# Reshaping a nanobody against the repressor YcgE

Our target is the HTH-type transcriptional repressor YcgE from Desulfovibrionaceae, possibly just one domain of it: MEDLQEFKRYKIGQAAKAIGVKTYVLRFWEGEFDEIDPIRTESGQRLYTEEHLEIIREIKRLLYDEGLTIDGAKKKLRSREHSDILCEVRDELLAIRNLLKK

Our starting binder is this nanobody: QVQLQESGGGLVQPGGSLRLSCAASGRIFSDSFMSWFRQAPGKEREFVATAVWSSDFKFYADSVQGRFTVSRDNAKNTVYLQMNSLKPEDTAVYYCAIDRIGSGDEDYLYWGQGTQVTVSS

The two are predicted to dock like this:
Amino acid sequence: MEDLQEFKRYKIGQAAKAIGVKTYVLRFWEGEFDEIDPIRTESGQRLYTEEHLEIIREIKRLLYDEGLTIDGAKKKLRSREHSDILCEVRDELLAIRNLLKK
Amino acid sequence: QVQLQESGGGLVQPGGSLRLSCAASGRIFSDSFMSWFRQAPGKEREFVATAVWSSDFKFYADSVQGRFTVSRDNAKNTVYLQMNSLKPEDTAVYYCAIDRIGSGDEDYLYWGQGTQVTVSS
Repeated sequence: MEDLQEFKRYKIGQAAKAIGVKTYVLRFWEGEFDEIDPIRTESGQRLYTEEHLEIIREIKRLLYDEGLTIDGAKKKLRSREHSDILCEVRDELLAIRNLLKK
Repeated sequence: QVQLQESGGGLVQPGGSLRLSCAASGRIFSDSFMSWFRQAPGKEREFVATAVWSSDFKFYADSVQGRFTVSRDNAKNTVYLQMNSLKPEDTAVYYCAIDRIGSGDEDYLYWGQGTQVTVSS
């Protein structure tokens, strides 16, 4: 049941309804937040996955609930992305260190 | 604390043009949507066009794409809707609304009183 939800694709109207914003809000956010980056069909139609919706929900929370500006939300999202990258590098370095041990 | 005043509506023949103005008093956040909606008698209110206060972003309903142009004058706190090639189906009360970036709920929109546009031969 949960795995089927991960494969679902949403058109922009469906995504907007699921998030609770107007479609032009999503179009504007797409231009402001590189993290969204929806899938494009051959006809140019936007398709959103559940992962895209989770990113959009976080953006909505930062803007609506925390009351951040667009710039503030960008910084907070990029700070989290940077931390995730650092964790990946750390894990890779630890794996290399373990290989170098006998 | 934001008040919106629409103006520029009227009676025009098909194919004609009108320019609506929406003057805002009070503080406008730089990342606000300034939007135009319209409501014909007996119909639901529908989105027409929007612009963002601090950006060149603009978006139009399919029914008006290529005929209507939204613009703004930030020094005058005013948004404009240039309506060209008007059709009888464009007849409606046109409303201006401000929607803060942090609101997706209609309860938080500021609305004007509306201005009547009538397209009739």

Look first at the site. The target offers Y24, V25, R27, F28, E32, Y64 and I70 from helices, and G20, V21, K22 and T69 from loops. The nanobody starts with F33 of CDR1, framework residue F47, and T50 and F59 of CDR2 gathered around the target's Y24, while its F33, V52, F57 and I101 meet the target's F28. Numbering runs sequentially along each chain, without an antibody scheme.

Every structure and binding effect here is a computed prediction and may be mistaken. At each step we make a replacement in the best design so far, the incumbent, and compare the two.

## G102D

The predicted affinity for G102D is severely compromised. The binder's G102, in CDR3, only grazes the target's L63 and Y64, and with aspartate there the complex has no reliable pose. Perhaps a charge sits badly beside those greasy side chains, or the loop needs glycine's flexibility. We keep the starting design.

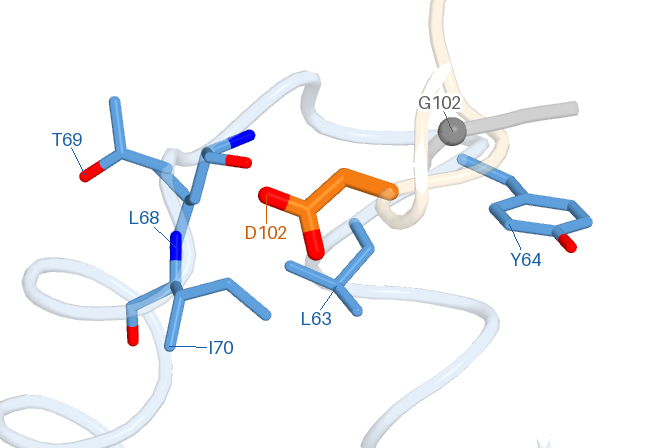
G102D overlaid on the earlier pose near target L63, Y64, L68, T69 and I70, with the old side chain gray, the new one orange and target residues blue. In every panel, a dashed line is a polar contact in that particular model; the text follows the consensus of the predictions, so the two can differ.

## D99E

The D99E variant is predicted to bind the target better. Aspartate at this CDR3 position hardly reaches the target's K22 and Y24, whereas glutamate hydrogen-bonds to Y24. The charge is the same, so the extra methylene probably supplies the missing reach. D99E becomes the incumbent.

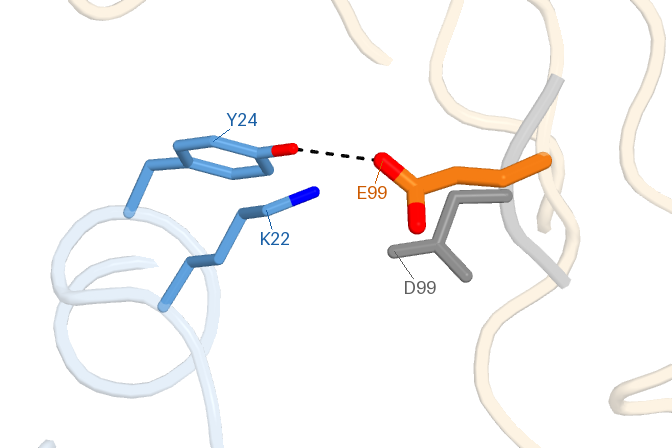
D99E beside target K22 and Y24.

## G102W

Taken alone, G102W is expected to bind less tightly than the incumbent. Where glycine skims the target's L63, Y64 and L68, tryptophan rests on I70. The binder's F59 also gains contact with target T23, and its E99 with Y24. Those additions apparently fail to repay the loss of a small, flexible residue, and glycine stays.

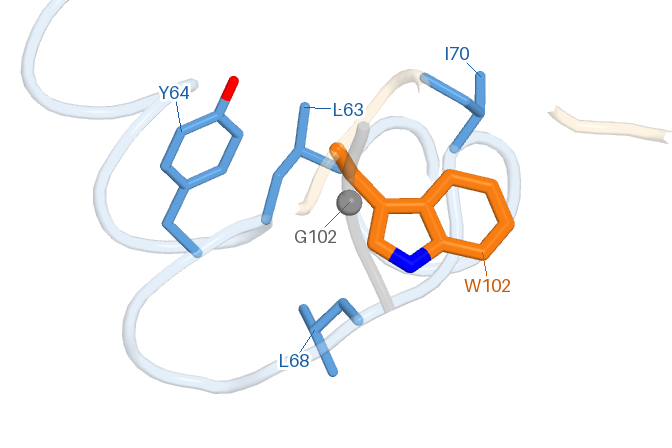
G102W with target L63, Y64, L68 and I70.

## T50L

Our prediction for T50L is that it makes the nanobody bind far worse. T50, in CDR2, lies against the target's Y24, and leucine leaves no dependable pose. A longer side chain may crowd a tyrosine that is already well surrounded. We keep threonine.

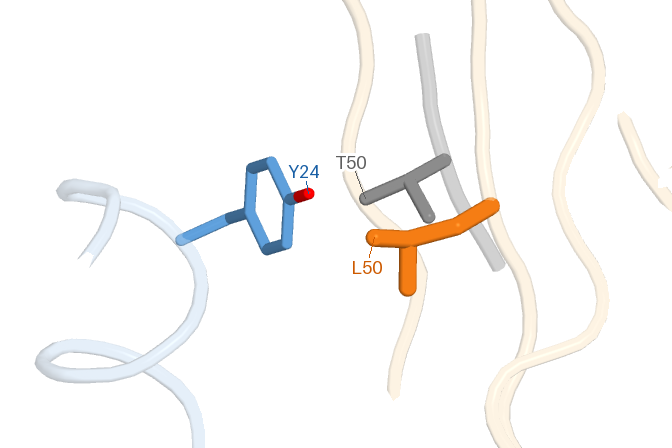
T50L next to target Y24.

## F59L

F59L against the incumbent: weaker, by prediction. The binder's F59 lies across the target's Y24 and R27, and the leucine variant cannot be placed with confidence. Leucine is still hydrophobic, but it lacks the flat face that suits both a tyrosine and an arginine. F59 remains.

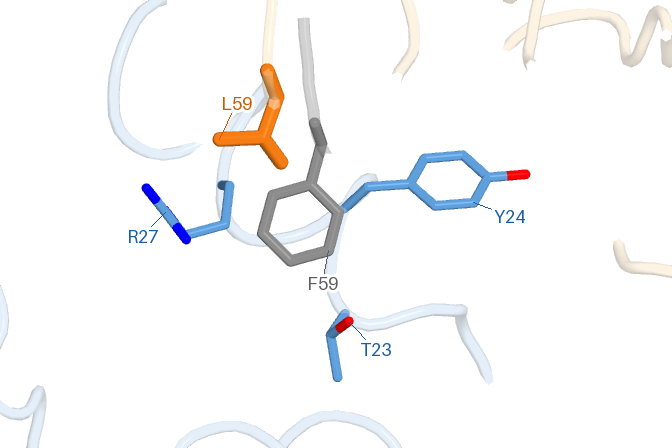
F59L with target T23, Y24 and R27.

## F33I

F33I likely makes the nanobody a much looser binder in the model. F33, in CDR1, bridges the target's Y24 and F28, and with isoleucine no trustworthy pose emerges. A shorter, branched side chain presumably cannot cover both rings. The incumbent stands.

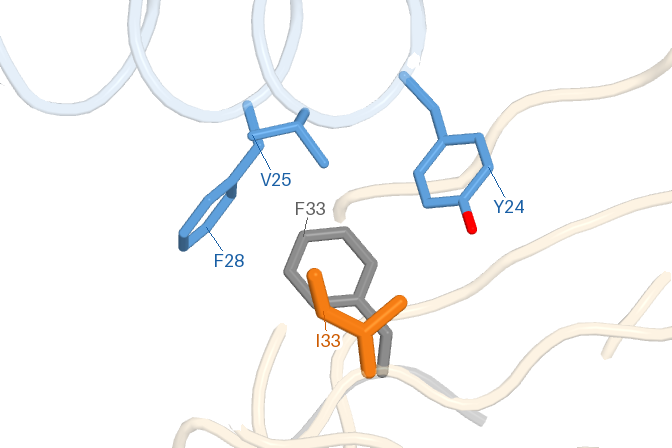
F33I overlaid on the earlier pose, with target Y24, V25 and F28.

## T50W

For T50W, computed affinity is badly compromised. We trade threonine's contact with the target's Y24 for a complex with no settled pose. Tryptophan could in principle stack on a tyrosine, but together with leucine it suggests that there is little room here. T50 stays.

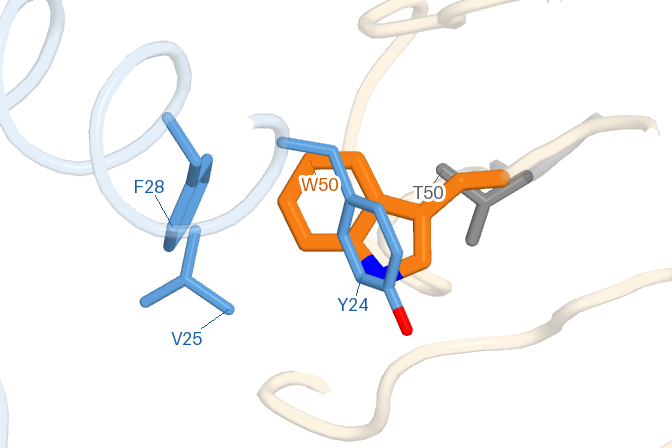
T50W superimposed on the earlier pose, with target Y24, V25 and F28.

## G102L

The G102L variant is expected to bind the target worse. Like tryptophan, leucine exchanges glycine's glancing contacts for packing against the target's I70, and the binder's F59 again picks up T23. Acidic, aromatic and aliphatic replacements have now all lost, which points to glycine's small size or backbone freedom. We retain it.

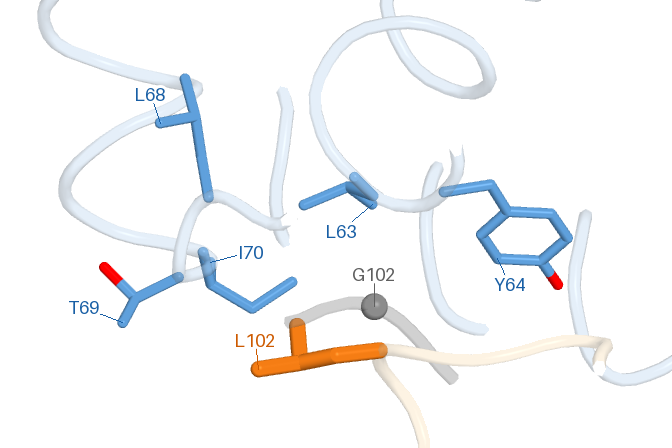
G102L among target L63, Y64, L68, T69 and I70.

## F57M

On its own, F57M is predicted to bind far less tightly than the incumbent. The binder's F57, in CDR2, sits against the target's R27 and F28, and methionine gives no credible pose. A flexible chain is probably a poor substitute for a rigid ring against these two flat groups. F57 is kept.

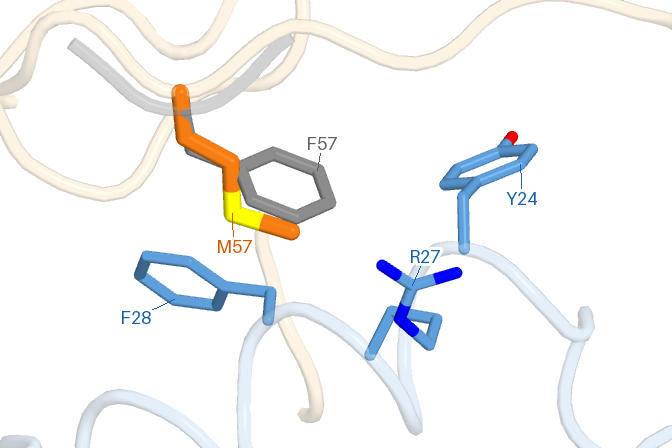
F57M overlaid on the earlier pose, with target Y24, R27 and F28.

## I101G

In the model, I101G makes the nanobody bind better. In the incumbent, this CDR3 isoleucine only brushes the target's W29 and Y64. With glycine the pose shifts, and residue 101 makes a backbone-to-backbone hydrogen bond with the target's K22. The binder's S103 does likewise with target G20 and also nestles against it. Removing the side chain seems to let the two main chains approach. Our incumbent is now D99E/I101G.

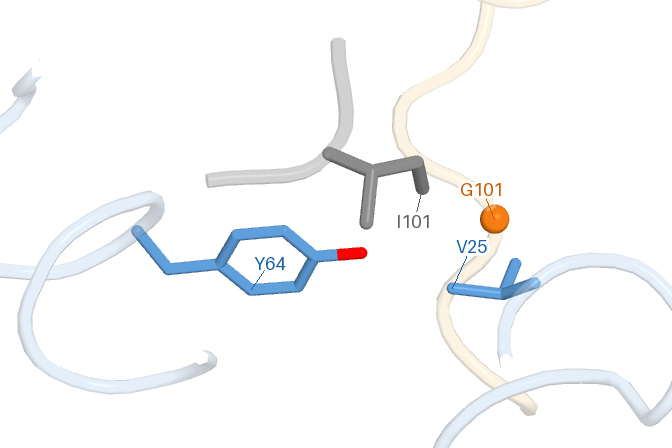
I101G with target V25 and Y64, the earlier binder superimposed on the variant's pose.

## V52F

V52F comes out weaker than the incumbent in predicted binding. At this CDR2 position, valine and phenylalanine both touch the target's F28. But the pose moves: the binder's F57 leaves Y24, and its S103 loses both the hydrogen bond and the packing with G20. The larger ring may wedge the partners out of register, so valine stays.

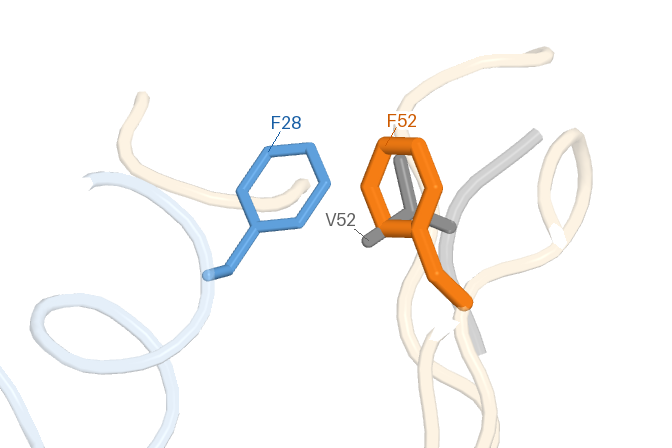
V52F beside target F28.

## L109E

L109E is expected to make the nanobody a looser binder. Neither residue at this CDR3 position keeps steady contact with the target, although the binder's S103 stops packing against target G20. An indirect effect on loop shape is possible, but the contacts don't settle it. We keep leucine.

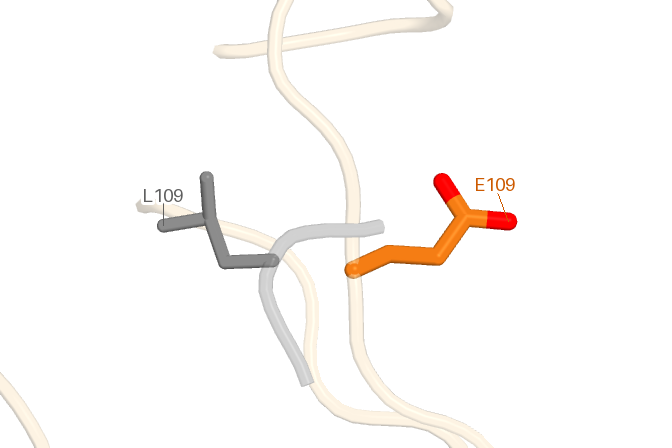
L109E, with no target residue close enough to draw.

## F59I

Predicted affinity for F59I is heavily compromised. Isoleucine still touches the target's Y24 and R27, as phenylalanine does, and the binder's R100 even gains a hydrogen bond to the backbone of target L63. So having the same neighbors does not guarantee the same fit. As with leucine, the missing aromatic face is the likely cost, and F59 stays.

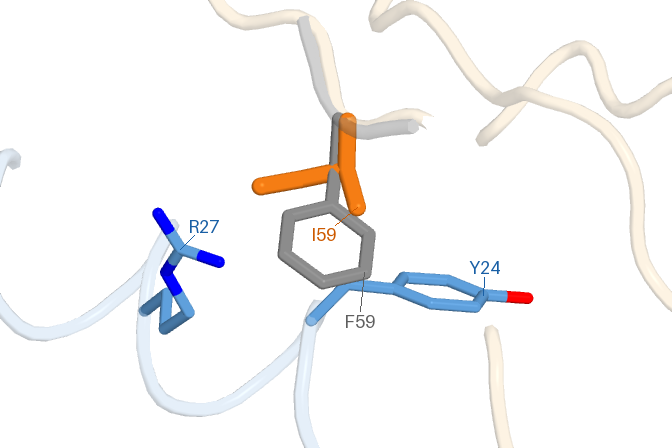
F59I with target Y24 and R27.

## T50V

The T50V variant binds the target worse in the prediction. Valine has nearly threonine's shape and keeps the contact with the target's Y24, so the contacts don't explain the loss. The penalty is milder than for leucine or tryptophan, which suggests that size matters and that the hydroxyl may contribute too. Threonine remains.

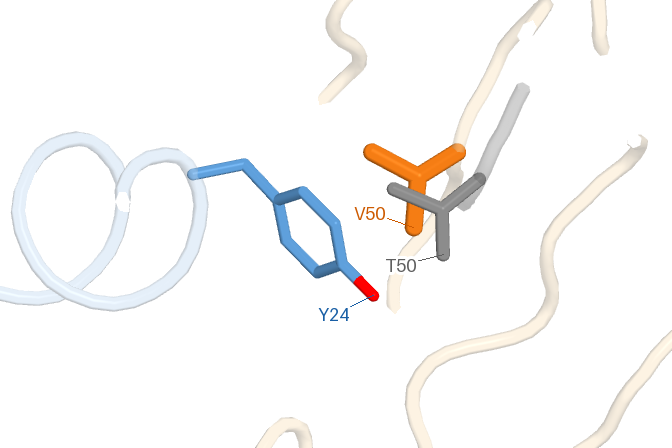
T50V next to target Y24.

## G104S

Taken alone, G104S is predicted to bind more tightly than the incumbent. Glycine at this CDR3 position just grazes the target's K22, and serine has no lasting target contact at all. The contacts offer no explanation, though serine might restrain the loop in a useful shape. The incumbent becomes D99E/I101G/G104S.

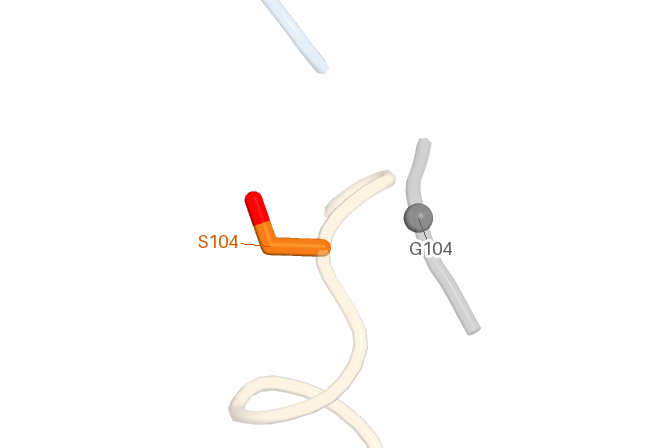
G104S, with no target residue near enough to be shown.

## F59E

By our calculation, F59E makes the nanobody bind much worse. Glutamate keeps phenylalanine's contacts with the target's Y24 and R27 and adds a salt bridge to R27. That charge pair apparently cannot make up for the ring, perhaps partly because both charges must shed water. We stay with F59.

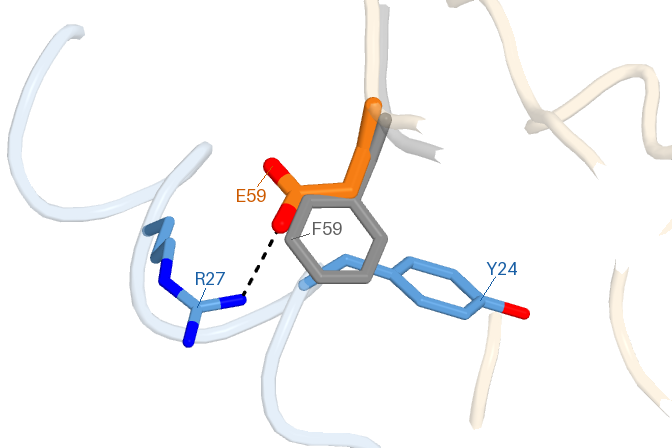
F59E beside target Y24 and R27.

## S55H

Set against the incumbent, S55H is computed to be weaker. The binder's S55, in CDR2, lightly touches the target's F28 and E32. Histidine packs against F28, but over in CDR3 the backbone of G102 loses its hydrogen bond to target Y64. Bulk on one side may disturb the fit on the other. Serine stays.

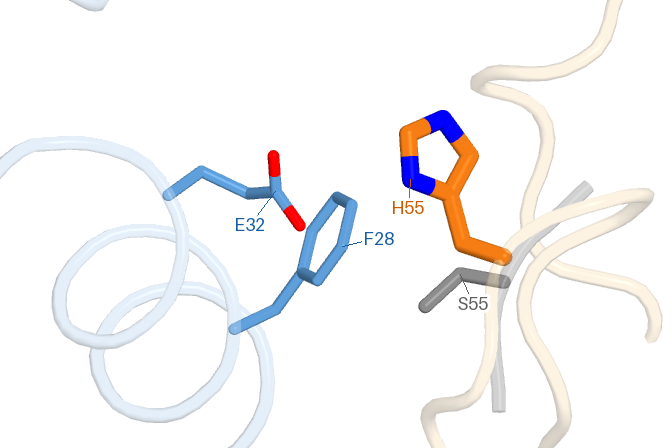
S55H with target F28 and E32.

## G101I

G101I likely makes a far looser binder, according to the prediction. Restoring isoleucine swaps the backbone hydrogen bond with the target's K22 for packing on F28. The binder's D31 also loses its hydrogen bond and packing with target I70, and the backbone of its R100 lets go of Y64. This supports the idea that a bulky side chain here holds the loop out of position. We keep glycine.

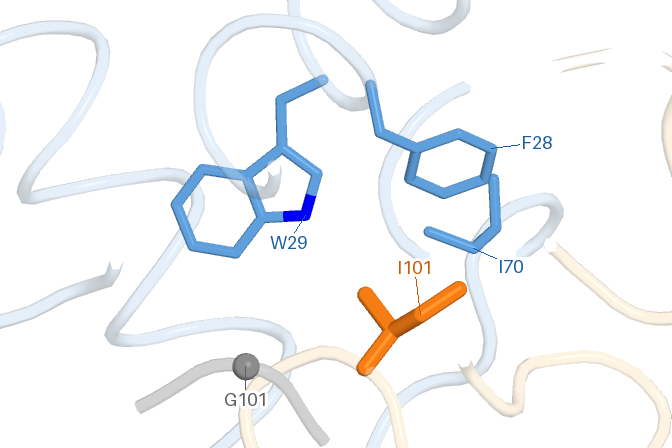
G101I with target F28, W29 and I70, the earlier binder superimposed on the variant's pose.

## What this target wants

The best design overall is D99E/I101G/G104S, predicted to bind far better than the start, with moderate confidence in its interface: QVQLQESGGGLVQPGGSLRLSCAASGRIFSDSFMSWFRQAPGKEREFVATAVWSSDFKFYADSVQGRFTVSRDNAKNTVYLQMNSLKPEDTAVYYCAIERGGSSDEDYLYWGQGTQVTVSS

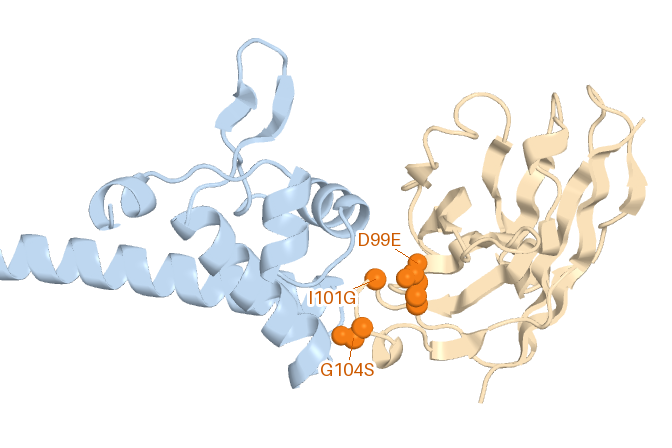
The whole final complex, with the target pale blue, the binder pale orange and the side chains that differ from the start as orange spheres.

The predictions favor an aromatic patch facing the target's Y24, R27 and F28. Keep phenylalanine at binder positions 33, 57 and 59, where every non-aromatic replacement tried fares worse. Between the rings, they prefer compact residues: T50 against Y24, V52 against F28 and S55 at the edge. The binder's F47 also meets Y24 and its D31 holds I70, though neither is varied here.

In CDR3, they favor a loop that can bring its backbone close. Glycines at 101 and 102 hydrogen-bond to the target's K22, R100 and G102 to Y64, and S103 to G20. Position 99 does best with glutamate's reach, which in the final model gives a hydrogen bond to Y24 and a salt bridge to K22, a lysine that the binder's Y108 also engages. Serine at 104 and leucine at 109 are preferred for reasons that remain unclear.

The predictions advise against bulk at 50, 52, 55, 101 and 102, and against giving up the ring at 59 for a salt bridge. A new contact is worth little here if it unsettles the ones already in place.